Mutating a nanobody against an ANTAR domain-containing protein

The starting design was a 126-residue nanobody, modelled with its CDR2 and CDR3 loops resting on a largely helical surface of an ANTAR domain-containing protein from Actinophytocola. All structures here were computed, and every outcome came from comparing those predictions, with nothing measured.

Target sequence: MIDHSELVMSVSQRADVDADTARAAISAVTGTFARHMLNEARERLATALPDTARYAATTLGEIESPDGEQVIEEVAEQLDTTPERARRLSQAVLGALDEAEPGLVDLPTGLRQALEPA

Starting nanobody: QVQLQESGGGLVQAGGSLRLSCAASGNTFSIKSTGWYRQAPGKERELVASIFDEYFTHYADSVKGRFTISRDNAKNTVYLQMNSLKPEDTAVYYCAASTKFLALPAPFKPEKYDYWGQGTQVTVSS

Co-folded model of the target and the binder:
């Protein structure tokens, strides 16, 4: 299980945001990613996440054909922010999770590529 | 559809304590943030406290150190523990919930909350 304080600090540093924003981002981004993952990968992600973020990742949903811009818009709506800021926060959460537990975030290749910097 | 029901209000002497409960029903998985607001007669509704996970809480300056917001996920219930109550705490207390994760400054904006309870009266006598 990933250390919550370390995850929050990593996201905060990567995105240059305060801890409260980092916590909100972790929850919104992981919940959005989970809706685009196969059930087995989603359950693995939920098990590794801190308890505070686990509920968002366990939200039931069908795998949708991912459009990277649509995913960024979903995060922006969840966080009540701009697509540009949502992209930066999503990249920070993904990077923090990849560093903490490589292979944990098993996203479709197209979605992962869409989160790369322009 | 989400429904919120407040309980635990009542009459209490200054210095006393009350615990308010906000029980959520319906599509409770859609709730990401919960807040307590209060409104005294002739005044605008104001945020008292908000919570969106076990570690993220916010309080109005007027209640810091006296009130504690907490969450019981198993019961889909959010609590407001009110200690050292003062007559100026007299108000109708409302539970509000949002489908978004409300980081600062959003918890202070009532329009960010999608669902509201009917309110519970808290009266603090001198």
């Amino acid at each position: 299980m990933i250390d919550h304080s370390e995850l929050v600090m990593s996201v905060s540093q990567r995105a240059d945001v305060d801890a409260d924003t980092a916590r909100a981002a972790i929850s919104a981004v992981t919940g959005t990613f989970a809706r685009h993952m196969l059930n087995e990968a989603r359950e693995r992600l939920a098990t590794a996440l801190p308890d505070t973020a686990r509920y968002a990742a366990t939200t039931l949903g069908e795998i949708e054909s991912p459009d990277g811009e649509q995913v960024i818009e979903e995060v922006a709506e969840q966080l009540d922010t701009t697509p540009e800021r949502a992209r930066r926060l999503s990249q920070a959460v993904l990077g923090a999770l990849d560093e903490a537990e490589p292979g944990l975030v098993d996203l479709p290749t197209g979605l992962r590529q869409a989160l790369e910097p322009a | 559809q989400v429904q919120l029901q407040e309980s635990g209000g009542g009459l209490v002497q200054a210095g006393g304590s009350l615990r308010l409960s906000c029980a959520a029903s319906g599509n409770t998985f859609s709730i990401k943030s919960t807040g307590w607001y209060r409104q005294a007669p002739g005044k605008e509704r104001e945020l008292v406290a908000s919570i969106f996970d076990e570690y993220f809480t916010h309080y109005a300056d007027s209640v810091k150190g006296r009130f504690t917001i907490s969450r019981d996920n198993a019961k889909n219930t959010v609590y407001l523990q009110m200690n050292s109550l003062k007559p100026e705490d007299t108000a109708v207390y409302y539970c509000a919930a949002s489908t978004k994760f409300l980081a600062l400054p959003a918890p202070f904006k009532p329009e960010k909350y999608d669902y509201w309870g009917q309110g519970t009266q808290v009266t603090v006598s001198s």

Numbering runs sequentially along each chain and follows no antibody scheme. In CDR2, the binder's F52 lay against target R23 and A24, and its F56 against target D20 and R23. In CDR3, F101 covered target A24, S27 and A28 and made a backbone-to-backbone hydrogen bond with target Q78. The binder's K100 leaned on target Q78 and D80, and its K112 formed a salt bridge with that same aspartate. This design was the first running best, and all mutations were made in the binder.

With F52Q, the binder was predicted to hold the target less firmly. The phenylalanine had offered a flat, nonpolar face to the methyl group of target A24 and the long side chain of R23, which a flexible, polar glutamine would probably cover poorly. The variant could not be placed reliably on the target and was dropped.

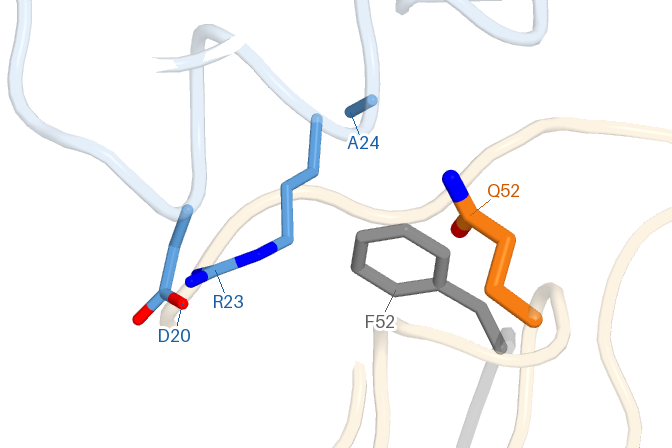
F52Q beside target D20, R23 and A24, with the old side chain gray, the new one orange and the target residues blue. In every panel, a dashed line is a polar contact in that particular model; a bond that most other predictions lack is treated as absent in the text.

With E54D, K100S and D114P in place, the binder underperformed the running best in the prediction. E54 in CDR2 had only grazed target D51, and D114 in CDR3 had no consistent partner, whereas K100 had lain against target Q78 and D80. The lysine was the natural suspect, but the variant had no dependable pose, and this comparison could not apportion blame.

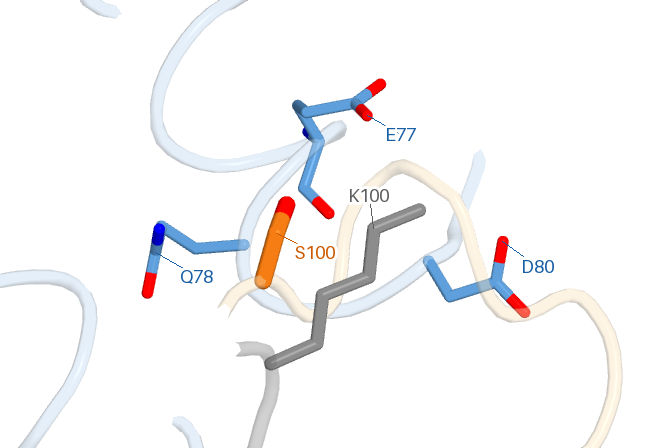
K100S near target E77, Q78 and D80, with the variant laid onto the earlier design's pose.

With F29W, Y55N and K112R, predicted binding weakened. Neither the binder's F29 in CDR1 nor its Y55 in CDR2 had touched the target steadily, while K112 had paired with target D80. Arginine keeps the positive charge and could in principle preserve that pairing, but the complex was too uncertain to show whether it did.

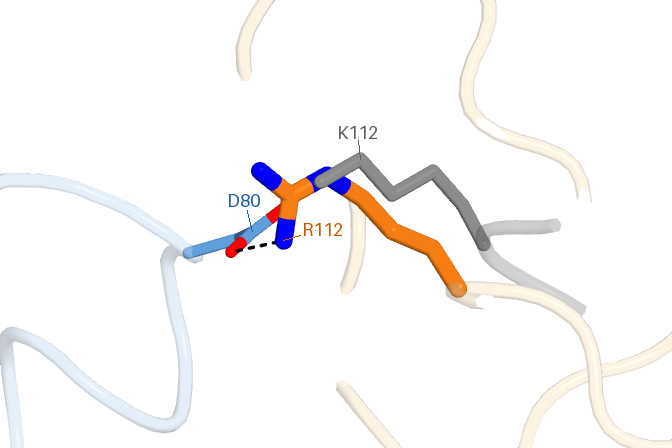
K112R beside target D80.

By the model's reckoning, the variant with Y55N alone was a weaker binder than the running best. This mutation could therefore have contributed to the preceding loss. The contacts did not explain why, since the tyrosine had lacked a steady partner and the asparagine variant had no reliable placement.

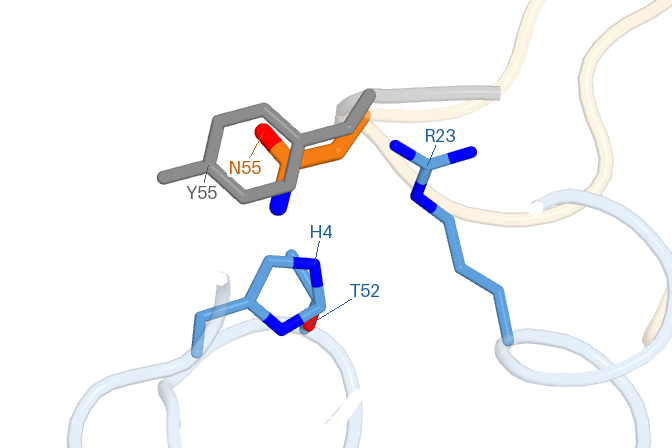
Y55N near target H4, R23 and T52, superimposed on the earlier design's pose.

Variant K112Y was predicted to lower affinity. Tyrosine can donate a hydrogen bond, but it has no positive charge to offer the carboxylate of target D80. Loss of the salt bridge was the simplest reading, although the position of the new ring remained uncertain.

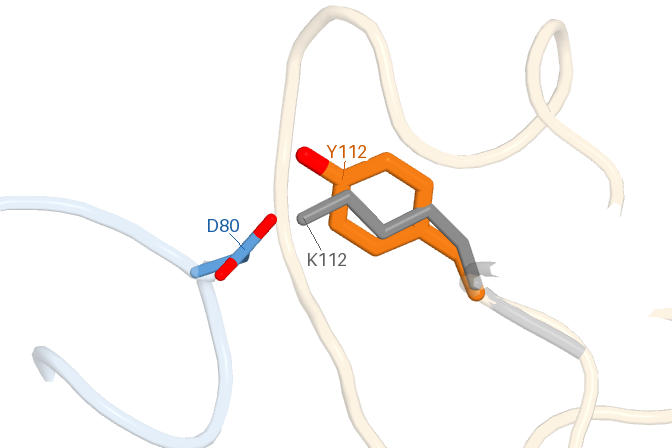
K112Y near target D80, superimposed on the earlier design's pose.

With K100S alone, the modelled binder held the target less firmly. Serine is probably too short to reach along target Q78 and D80 as lysine had, and it also gives up a positive charge beside an acidic stretch. No trustworthy pose emerged, but this mutation was enough to cause a loss without E54D or D114P.

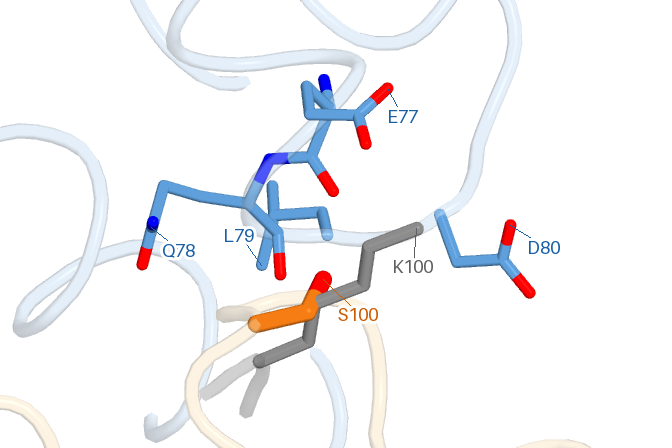
K100S near target E77, Q78, L79 and D80, superimposed on the earlier design's pose.

With F52A in place, the binder was computed to fall short of the running best. Alanine kept the position nonpolar but removed the ring that had covered target R23 and A24, and the variant found no clear seat. Together with the glutamine result, this suggested that size and shape mattered here.

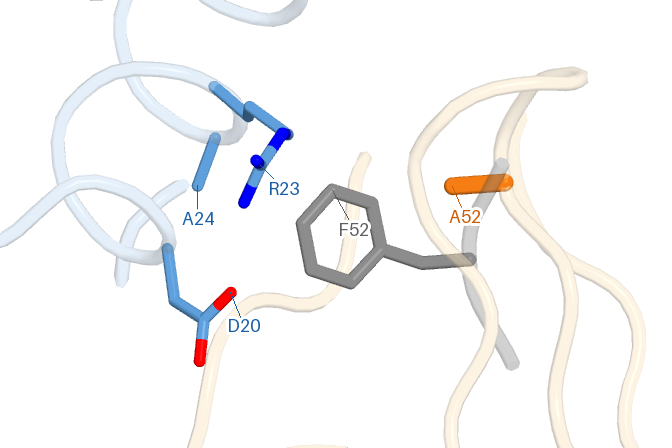
F52A beside target D20, R23 and A24.

With K32S, modelled binding weakened. This CDR1 lysine had merely brushed target Q78, and the serine variant could not be positioned with confidence, so the contacts offered little explanation. The starting design remained the running best.

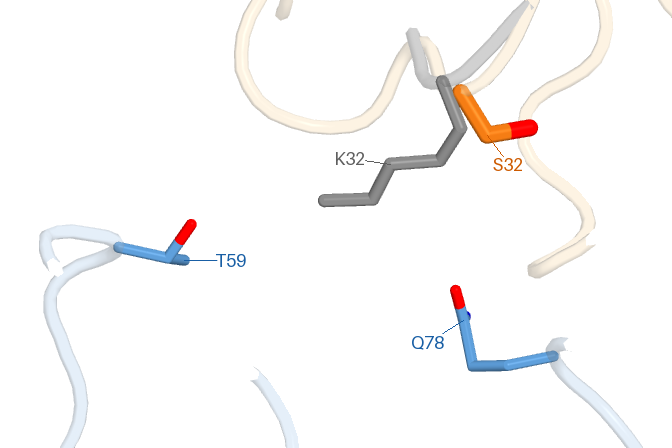
K32S near target T59 and Q78, superimposed on the earlier design's pose.

The variant combining F56Y, A103P and L104G was, by the model's reckoning, a far stronger binder than the running best. Y56 kept the old ring's contact with target R23 and lay against H4 in place of D20. In CDR3, A103 had only skimmed target D20, T21 and A24, whereas P103 settled against D20 and A24. L104 had hardly reached target D20, but G104 made a backbone hydrogen bond to it. The binder's F101 also gained contact with target L79.

Proline restricts the backbone and supplies a compact nonpolar ring, while glycine permits turns that other residues resist, so the pair may have fitted the loop more closely to the helix. No single mutation could be credited, and all three were carried forward.

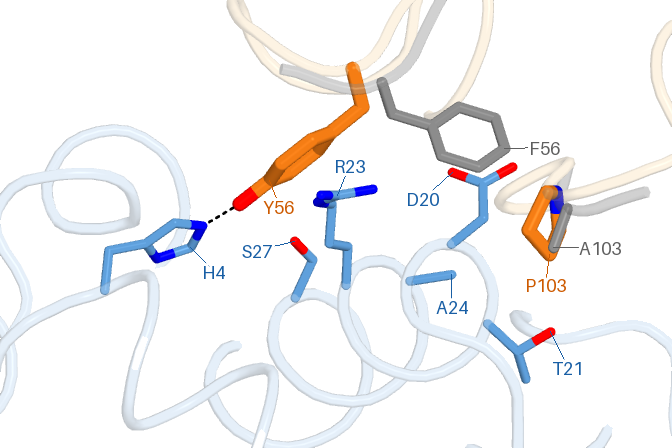
F56Y and A103P among target H4, D20, T21, R23, A24 and S27.

Variant F101Y was predicted to enhance affinity, and it became the running best. Like the phenylalanine, the tyrosine lay against target A24, S27, A28, Q78 and L79 and kept the backbone hydrogen bond to Q78. A hydroxyl may suit the partly polar rim of this site, but no new contact accounted for the gain.

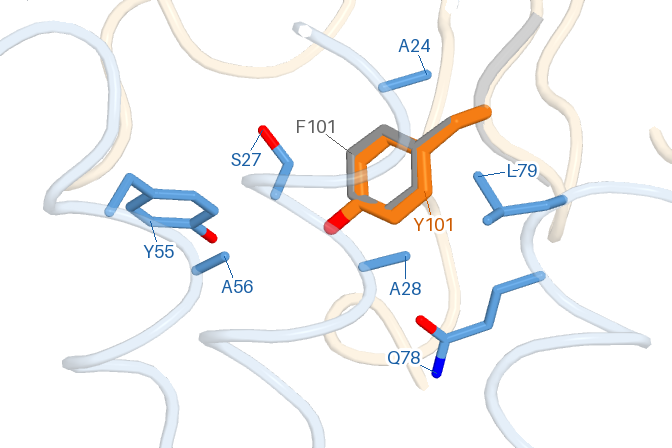
F101Y among target A24, S27, A28, Y55, A56, Q78 and L79.

With F52W, the binder was predicted to hold the target far less firmly. Tryptophan still rested on target R23 and A24, and the binder's Y56 even gained a hydrogen bond to target D20, so the contacts left the loss unexplained. Perhaps the larger indole fitted awkwardly in a space suited to phenylalanine. F52 was retained.

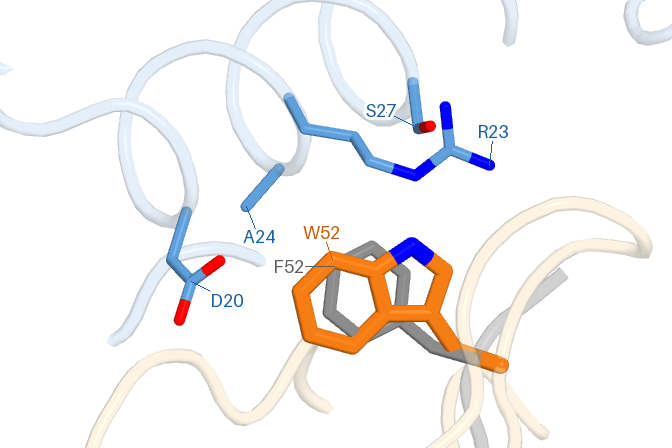
F52W beside target D20, R23, A24 and S27.

With Y101K in place, the binder fell far below the running best in the prediction. The ring had bridged the target helix carrying A24, S27 and A28 and the one carrying Q78 and L79. A thin, charged lysine would presumably fill that space poorly and be costly to shield from water. The variant had no dependable pose, and Y101 stayed.

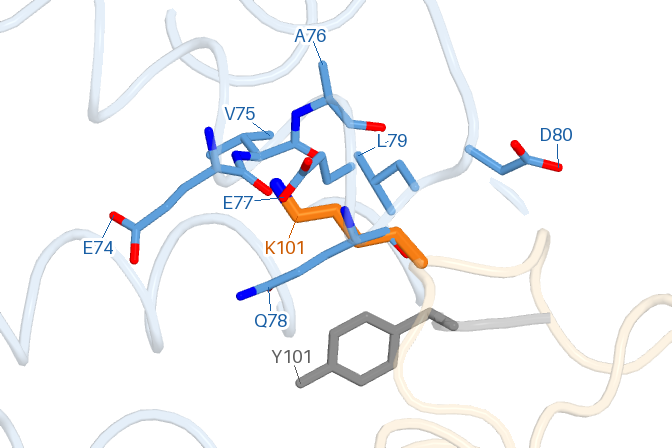
Y101K near target residues E74 through D80, superimposed on the earlier design's pose.

With E54D, predicted binding held about steady. In the running best the glutamate had no lasting contact, and the shorter aspartate only grazed the target's Y55. Exchanging one acid for another at the margin of the interface apparently mattered little, and the mutation was not carried forward.

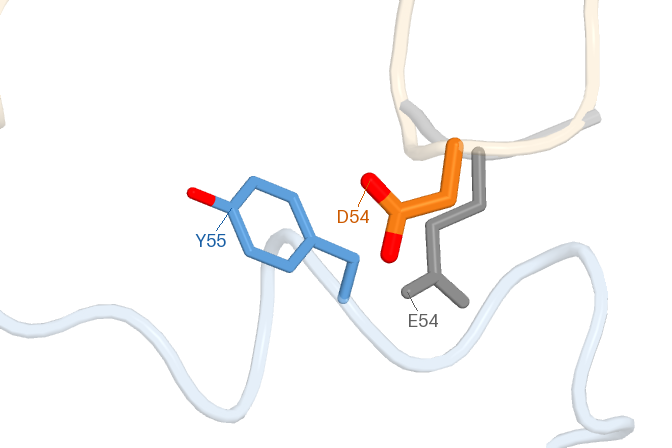
E54D beside the target's Y55.

By the model's reckoning, the K100Y variant was a far weaker binder than the running best. By now the lysine was donating a hydrogen bond to the backbone of target E77 as well as lying along Q78 and D80. The tyrosine variant could not be placed reliably. Since small and bulky neutral replacements had both lost ground, the site seemed to prefer a long, flexible side chain with a positive tip.

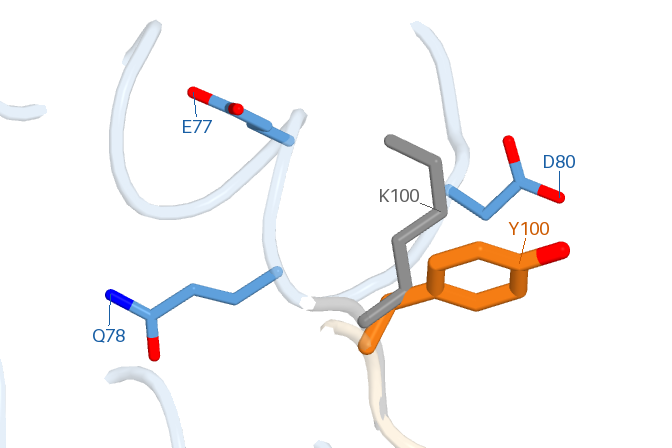
K100Y beside target E77, Q78 and D80.

Variant G104N was predicted to roughly preserve affinity. The backbone hydrogen bond to target D20 gave way to a glancing touch, and contacts shifted elsewhere. Binder F29 met target T58, and binder R71 came near the similarly charged target R54. Binder Y55 lost its packing against target T52, as did binder N73 against target Y55. Either these changes balanced out or the hydrogen bond counted for little. The running best kept its glycine.

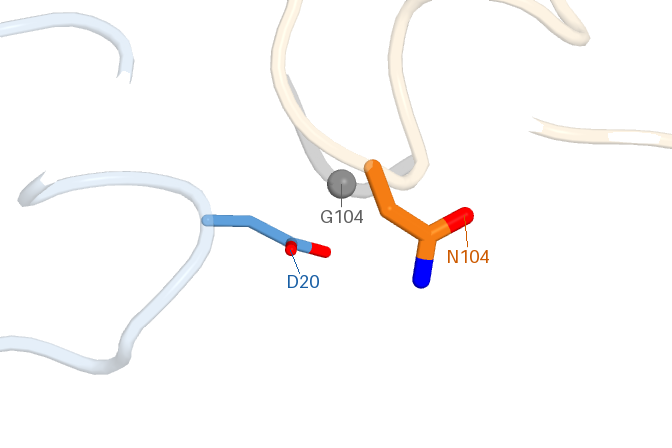
G104N beside target D20.

With Y56F, which restored the original residue, the binder was predicted to hold the target more firmly, and this variant became the running best. Both rings lay against target H4, R23 and T52, while the binder's D53 gained packing against the target's Y55. Removing the hydroxyl may have let CDR2 settle more comfortably. The result also suggested that the earlier large gain had come from the CDR3 mutations, although F101Y had since altered the background.

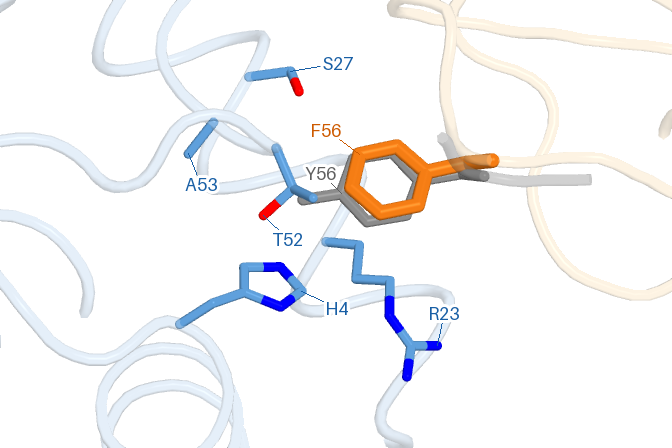
Y56F among target H4, R23, S27, T52 and A53.

With F52G in place, the binder was computed to underperform the running best by a wide margin. Glycine left no side chain to cover target R23 and A24 and may also have loosened the loop, and no convincing pose emerged. Smaller, more polar and larger replacements had all done worse, pointing to a close fit for phenylalanine.

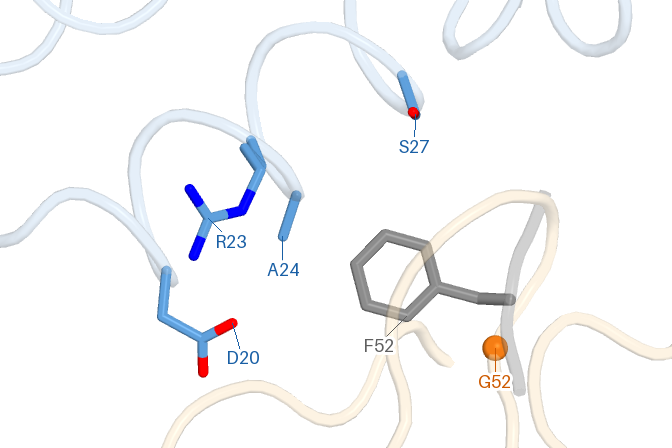
F52G beside target D20, R23, A24 and S27.

With D53V, predicted binding weakened sharply. This CDR2 aspartate had hydrogen-bonded to target S27 and rested against the target's Y55. Valine, whose side chain cannot form that bond, only brushed target S27 and T52, and the binder's F29 lost contact with target G61. The aspartate's polar contact probably helped to hold the surrounding loops in position, and it was retained.

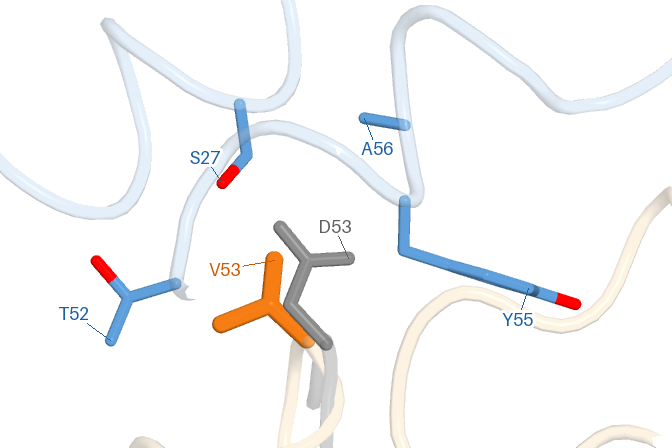
D53V among target S27, T52, Y55 and A56.

The best design overall was the one reached with Y56F. It differed from the start by F101Y, A103P and L104G, was predicted to bind far better, and had a confidently modelled interface.

Final nanobody: QVQLQESGGGLVQAGGSLRLSCAASGNTFSIKSTGWYRQAPGKERELVASIFDEYFTHYADSVKGRFTISRDNAKNTVYLQMNSLKPEDTAVYYCAASTKYLPGPAPFKPEKYDYWGQGTQVTVSS

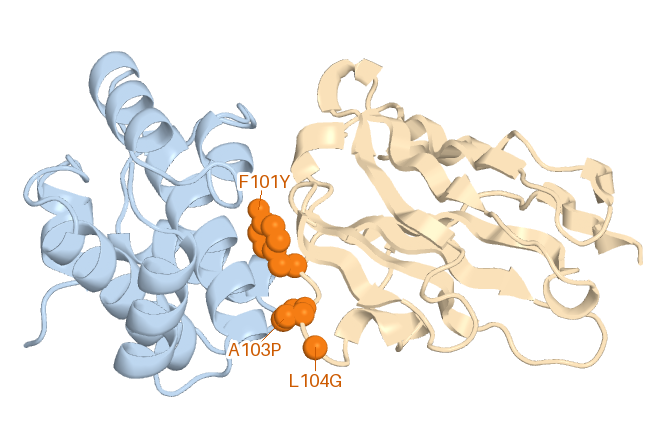
The whole final complex, with the target pale blue, the binder pale orange and the side chains that differ from the start shown as orange spheres.

For this target, the predictions favored a binder that covered the helix face from D20 to A28 with well-fitting rings. That meant phenylalanine at binder position 52 over target R23 and A24, phenylalanine in preference to tyrosine at 56, and tyrosine at 101, reaching across to target Q78 and L79. Proline at 103 with glycine at 104 suited the D20 end of the helix, although the proline was never tested alone and asparagine served about as well at 104.

Around those rings, the predictions favored an aspartate at binder position 53 to hydrogen-bond with target S27, and lysines at 100 and 112 beside target D80. They also favored keeping the binder's K32 and Y55, for less evident reasons, while position 54 accepted either acid. The changes to avoid were shrinking or enlarging F52, replacing the ring at 101 with lysine, trading D53 for a nonpolar side chain, and putting neutral residues in place of the lysines beside target D80.